Minibinder variants against an HPt domain-containing protein

The binder covered a mostly helical surface on an HPt domain-containing protein from Verrucomicrobiota. One part was a hydrophobic patch of leucine, phenylalanine and isoleucine side chains bordered by acidic residues, and the other was polar, rich in arginine, histidine and asparagine. All structures and binding changes described here were computed, not measured.

Target sequence: MSNENLIDPEAIENLRALSPDDGDGFLRDIIGIYIEDTPKRVQEMKESLVAADQPKFTRAAHSIKGSSSNIGATEVRALAEKLEHDSRNNGLAGLEARIAQLEASFAATCVQLAKIVPQG

Starting binder: SAEAQREYKQQIKEVFAAFDEVMFPVSTERNALERRKKAGLESGDLGLAQAADDAIKEFEKIAAALLAYFHGALGQVVRDSQ

The predicted pose of the binder on its target:
């Protein structure tokens, strides 16, 4: 198993610094939004493959890249960035397995995020 | 109050949505410049490749400034909630 750094601790500390006196309340809210919204973008990617809708796929990959960058989810961000690039430049052929890879990375990332700030 | 917390979370979501909306065309144009740089390198037109690379670096500066603005906007939402 890869021993990759799934969450950049500097990104987490940068978010903490925006609201230092709230017992990680803001950080918990941001992480909660990420956990809730990312599966919706993944579902949009899957639907876009079925519909052969490249613009919608590329847009969903972009959104996952952006939100992952903000939270410090480095592996999910890298996977989403490559999906955005490849779908934009090469179309949708052969992307199903890579969505599954992104989903697995996201699940592992959520485990790490729960260790940083429990979601209740 | 529960109403105030819903408004606060909605404002956070709106900042994220605005950043996503702004960054998508930036990403699109950067990708077009990457294709132009590649075409210049492949054709041996090093002037074209260098000009595209210079433009990419300017777009990276714009993206970094937008990220800083986004973090400032998030900080303001938090301060206003206190």
């Amino acid at each position: 198993m890869s021993n990759e750094n799934l969450i950049d601790p500097e990104a987490i500390e940068n978010l903490r610094a925006l609201s230092p006196d709230d017992g990680d309340g803001f950080l918990r809210d941001i992480i909660g939004i990420y956990i809730e919204d990312t599966p919706k973008r993944v579902q949009e990617m899957k639907e876009s493959l079925v519909a052969a809708d490249q613009p919608k796929f590329t847009r969903a990959a972009h959104s996952i890249k952006g939100s992952s960058s903000n939270i410090g989810a480095t592996e999910v961000r890298a996977l989403a960035e490559k999906l955005e690039h490849d779908s934009r430049n090469n179309g949708l052929a052969g992307l199903e397995a890579r969505i599954a890879q992104l989903e697995a990375s996201f699940a592992a990332t959520c485990v790490q995020l729960a260790k940083i700030v429990p979601q209740g | 109050s529960a109403e105030a917390q819903r408004e606060y979370k909605q404002q956070i979501k709106e900042v994220f949505a605005a950043f996503d909306e702004v960054m998508f065309p930036v990403s699109t144009e950067r990708n077009a410049l990457e294709r132009r740089k590649k075409a210049g390198l492949e054709s041996g037109d090093l002037g074209l490749a260098q000009a595209a690379d210079d433009a990419i670096k300017e777009f990276e500066k714009i993206a970094a400034a937008l990220l800083a603005y986004f973090h400032g906007a998030l900080g303001q939402v938090v301060r206003d909630s206190q």

The binder's first helix supplied most of the starting interface, with I12 and F16 on the hydrophobic patch and the stretch from D20 to R35 along the polar part. Its second helix added contacts through F70, L74 and V78. Each variant was built on the best design so far, the incumbent, and compared with it. All substitutions were in the binder.

1. R35N was predicted to bind more tightly and became the incumbent. Arginine and asparagine at this first-helix position both hydrogen-bonded to target N89, so the contacts did not explain the gain.

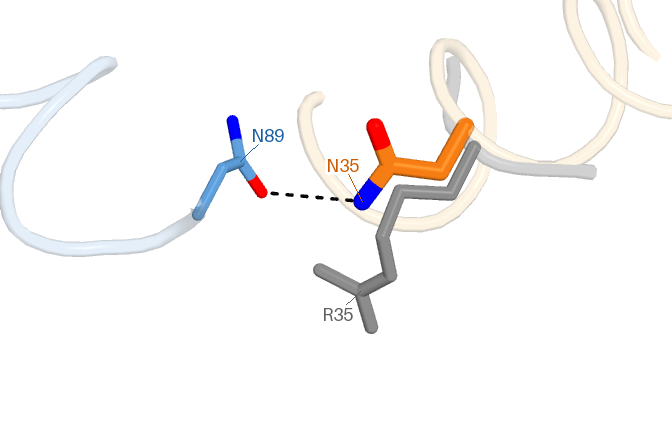
R35N beside target N89, with the old side chain in gray, the new one in orange and the target residue in blue. The close-ups each come from a single predicted structure, whose polar contacts are dashed; some don't hold up in repeat predictions, and the text doesn't count them.

2. For K13G the predicted effect was negative, and lysine stayed. From the first helix, it had rested against target I33 and formed a salt bridge with target E36, whereas glycine kept no lasting contact. The loss of those interactions probably mattered, as might glycine's tendency to destabilize helices.

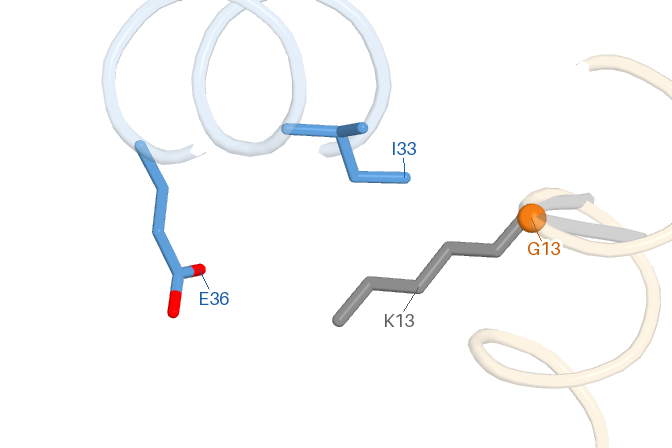
K13G with target I33 and E36.

3. V78E was computed to be strongly unfavorable and was dropped. The second-helix valine had lain against target S19 and F26, but the variant could not be placed reliably on the target. Any explanation was therefore tentative, though a negative charge may have been poorly suited to a partly hydrophobic site near target D22.

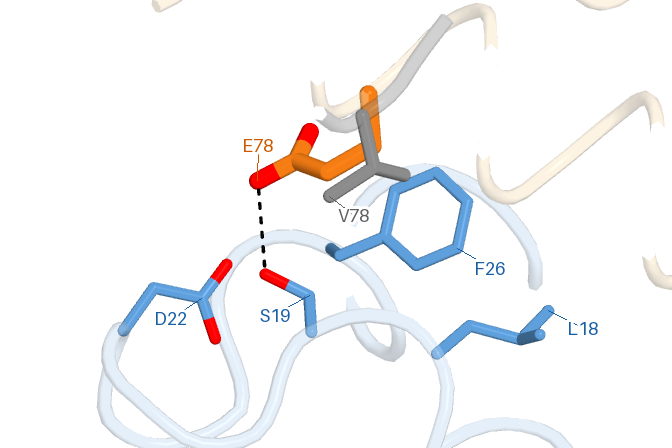
V78E with target L18, S19, D22 and F26.

4. Y8H left predicted binding about the same, and the incumbent stood. The first-helix tyrosine had only grazed target F26 and D29. Histidine settled against that phenylalanine and binder K9 gained packing against the aspartate, without evident benefit.

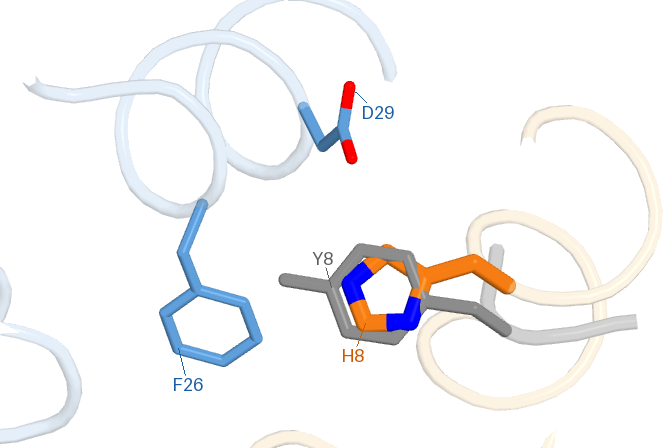
Y8H near target F26 and D29.

5. F16L was computed to be favorable and was carried forward with R35N. In the incumbent, this first-helix phenylalanine had contacted target I30, while leucine reached both I30 and I33. The smaller, branched side chain may have fitted these aliphatic residues better than a flat ring.

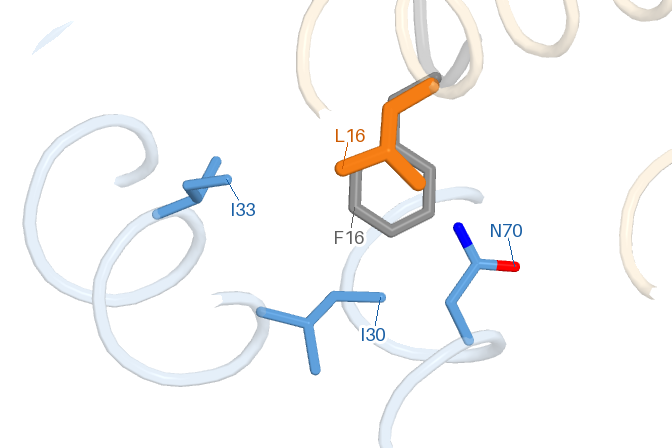
F16L with target I30, I33 and N70.

6. The N35Y variant was predicted to bind more weakly and was set aside. Tyrosine gave up the hydrogen bond to target N89 and found no stable partner, although a salt bridge appeared between binder E21 and target R59. A bulky ring may have been a poor match for this polar end of the interface.

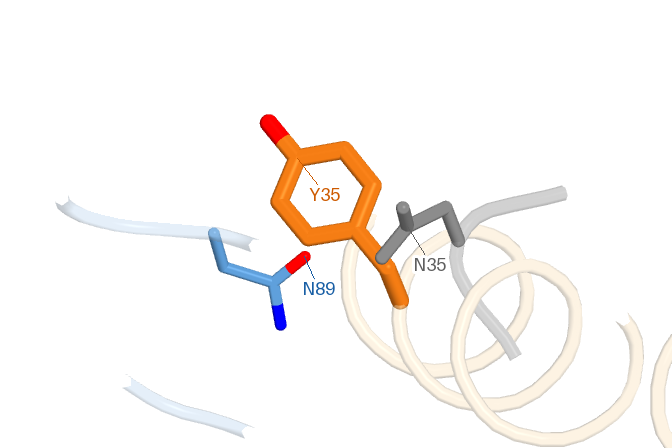
N35Y beside target N89.

7. The predicted effect of F19Q was positive, and it joined R35N and F16L in the incumbent. The first-helix phenylalanine had hardly reached target N70, whereas glutamine hydrogen-bonded to it, plausibly because one amide offers another the donor and acceptor groups that a phenyl ring lacks. Contacts on the second helix changed too and may have contributed: binder H71 came against target N14 and L18, while binder L74 left that leucine.

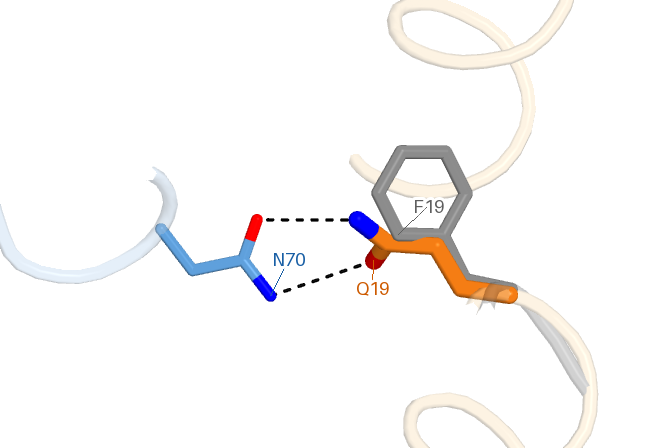
F19Q beside target N70.

8. With V78P, the binder was predicted to bind more weakly, so valine was retained. Proline did not maintain the contacts with target S19 and F26. Binder K9 also lost its salt bridge to target D29, binder K13 gained one to target E36, and binder H71 traded its packing on target N14 and L18 for a hydrogen bond to target N70. Such scattered changes suggested that proline, which lacks a backbone amide hydrogen, disturbed the second helix and shifted the pose.

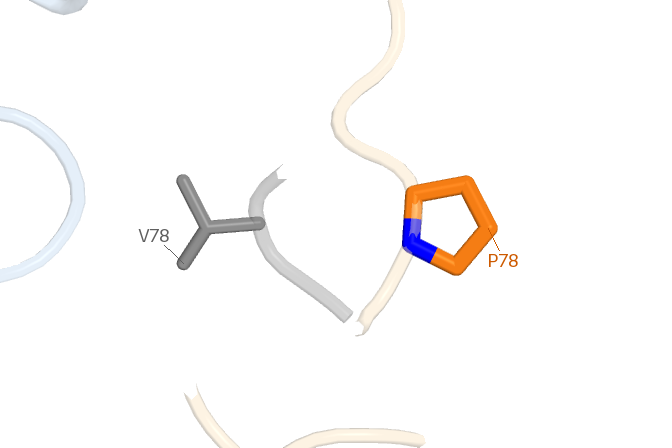
V78P, with the old binder superimposed on the new pose.

9. N35K made no appreciable difference to predicted binding, and asparagine remained. Lysine merely brushed target N89 where asparagine had hydrogen-bonded to it. That bond therefore seemed dispensable, and its loss alone was unlikely to account for the N35Y result.

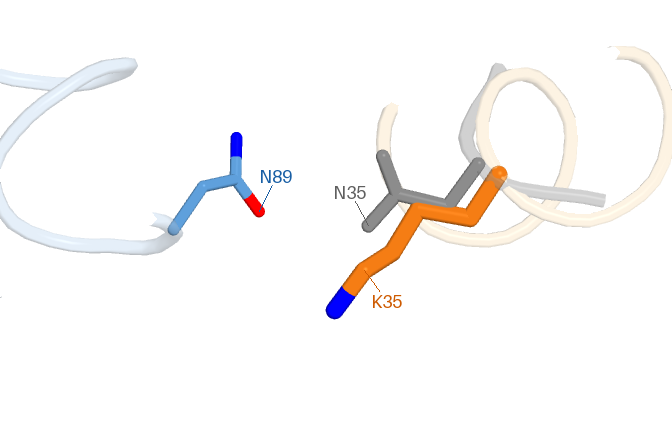
N35K beside target N89.

10. D20W was computed to be unfavorable and was not kept. From the middle of the first helix, aspartate had made a salt bridge and a backbone hydrogen bond with target R59, and had both touched and hydrogen-bonded to target S63. Tryptophan lay across target S63, G66 and S67, with a backbone hydrogen bond to target H62. Elsewhere, binder H71 gained a hydrogen bond to the backbone of target N14, but binder L16 and L74 lost contact with target I33 and F26, respectively. Added bulk apparently could not replace a matched charge and may have loosened the hydrophobic packing.

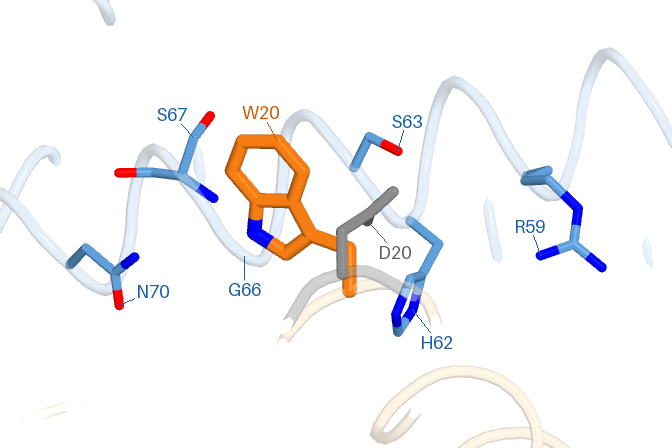
D20W with target R59, H62, S63, G66, S67 and N70.

11. For K9L the predicted effect was neutral, leaving the incumbent in place. The salt bridge from this first-helix lysine to target D29 gave way to simple packing against the same residue. The ion pair may have been worth little, as is common when water competes for the charges.

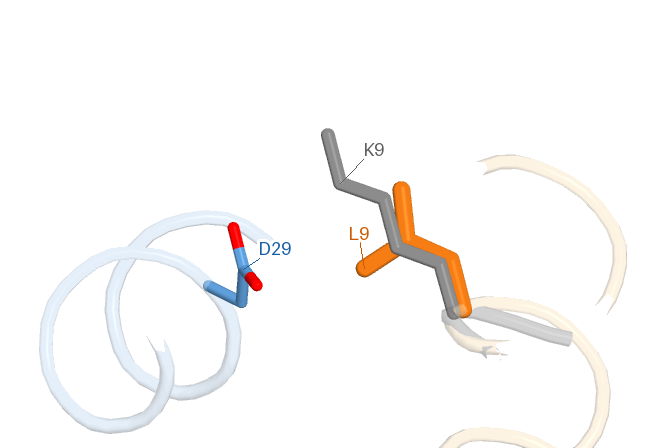
K9L beside target D29.

12. Y8R was predicted to bind about as tightly as the incumbent and was not adopted. In place of tyrosine's glancing contacts, arginine formed salt bridges with target D22 and D29 and leaned on target F26. Binder K9 meanwhile lost its own bridge to target D29 and moved against target I33, so the new interactions may largely have replaced existing ones.

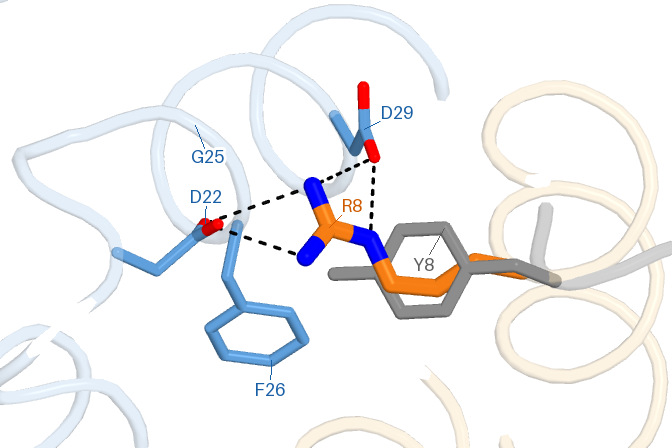
Y8R with target D22, G25, F26 and D29.

13. Q19Y had a negative predicted effect, and glutamine stayed. Tyrosine made only marginal contact with target N70 instead of a hydrogen bond, and binder H71 came away from target N14 and L18. This resembled the earlier arrangement with phenylalanine, supporting the inference that an amide suited the position better than an aromatic ring, even one bearing a hydroxyl.

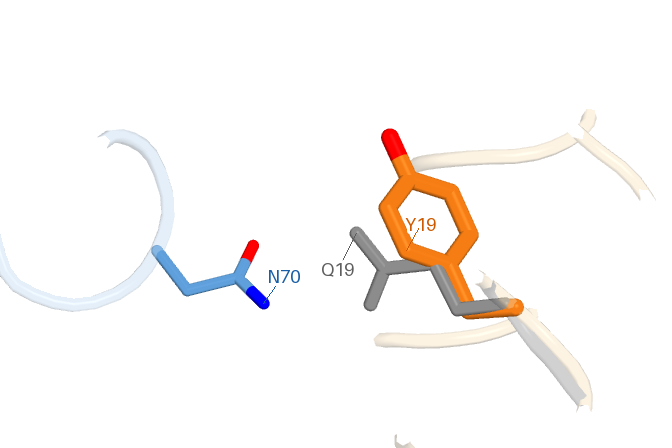
Q19Y beside target N70.

14. V78R was computed to be roughly neutral, so the incumbent was unchanged. Arginine preserved the packing against target S19 and F26, adding a hydrogen bond to that serine and a salt bridge to target D22. Binder Y8 and H71 also gained contacts, but binder L16 lost target I30 and binder L74 lost target F26, which may have offset the gains. Set beside V78E, the result suggested that the sign of the charge mattered here.

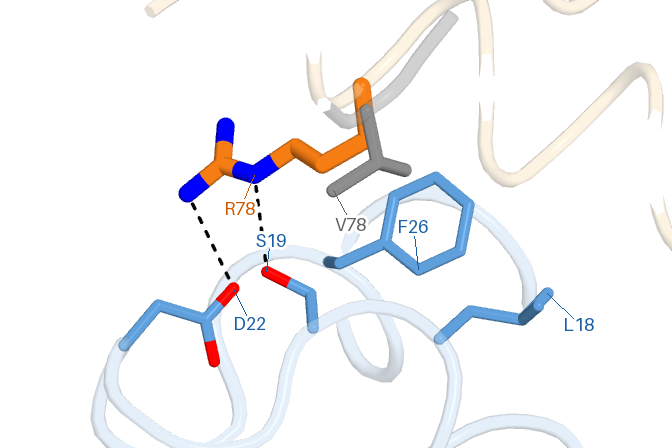
V78R with target L18, S19, D22 and F26.

15. Predicted binding was essentially unaltered by H71W, and histidine was kept. The larger ring on the second helix still covered target N14 and L18 and extended to target L15, while binder L74 lost touch with target F26. One hydrophobic contact may simply have been exchanged for another.

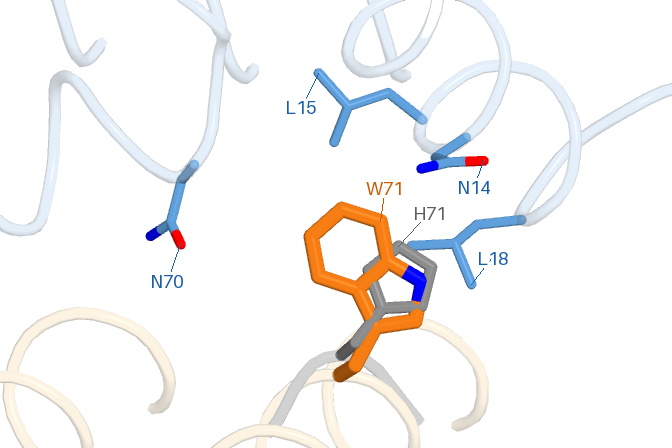
H71W with target N14, L15, L18 and N70.

16. S27T had a negligible predicted effect and was not carried forward. The first-helix serine had hydrogen-bonded to target E84 and R88, and threonine kept only the bond to the glutamate. Binder D20 gained hydrogen bonding with target H62, while binder F24 lost contact with target T58. Either small hydroxyl side chain appeared acceptable.

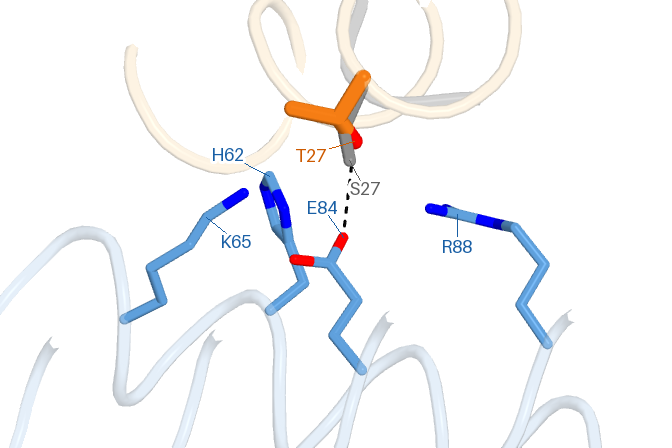
S27T with target H62, K65, E84 and R88.

The best design overall was R35N+F16L+F19Q. It was predicted to bind far more tightly than the starting binder, and its interface was modelled with confidence.

Final binder: SAEAQREYKQQIKEVLAAQDEVMFPVSTERNALENRKKAGLESGDLGLAQAADDAIKEFEKIAAALLAYFHGALGQVVRDSQ

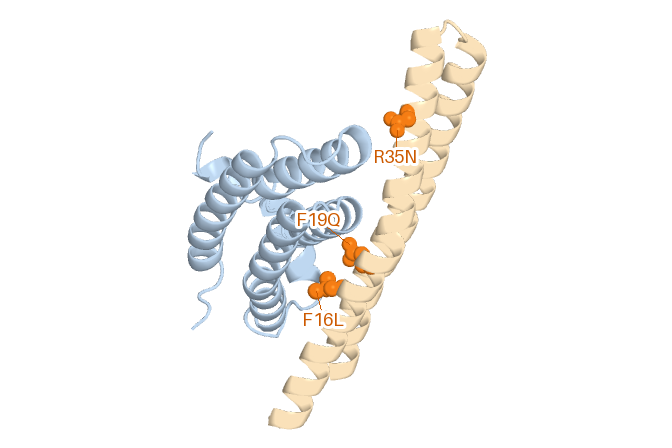
The whole final complex, with the target in pale blue, the binder in pale orange and the side chains of R35N+F16L+F19Q as orange spheres.

On the target's hydrophobic patch, the predictions favored leucine over phenylalanine at binder position 16, facing target I30 and I33, and lysine over glycine at position 13. Position 78 did best with a side chain that stayed against target S19 and F26, as valine and arginine did. Binder I12 and L74 also covered this patch but were not varied.

On the polar surface, the predictions favored glutamine at binder position 19 for target N70, aspartate at 20 for target R59 and S63, serine or threonine at 27 for target E84, and asparagine or lysine at 35. Binder F24, T28 and N31 also lined this surface, though their preferences went untested. The substitutions to avoid, by the same predictions, were glycine at 13, aromatic rings at 19, 20 and 35, and proline or especially glutamate at 78. Extra contacts from positions 8, 71 and 78 brought no predicted gain in binding, and often came with losses elsewhere in the interface.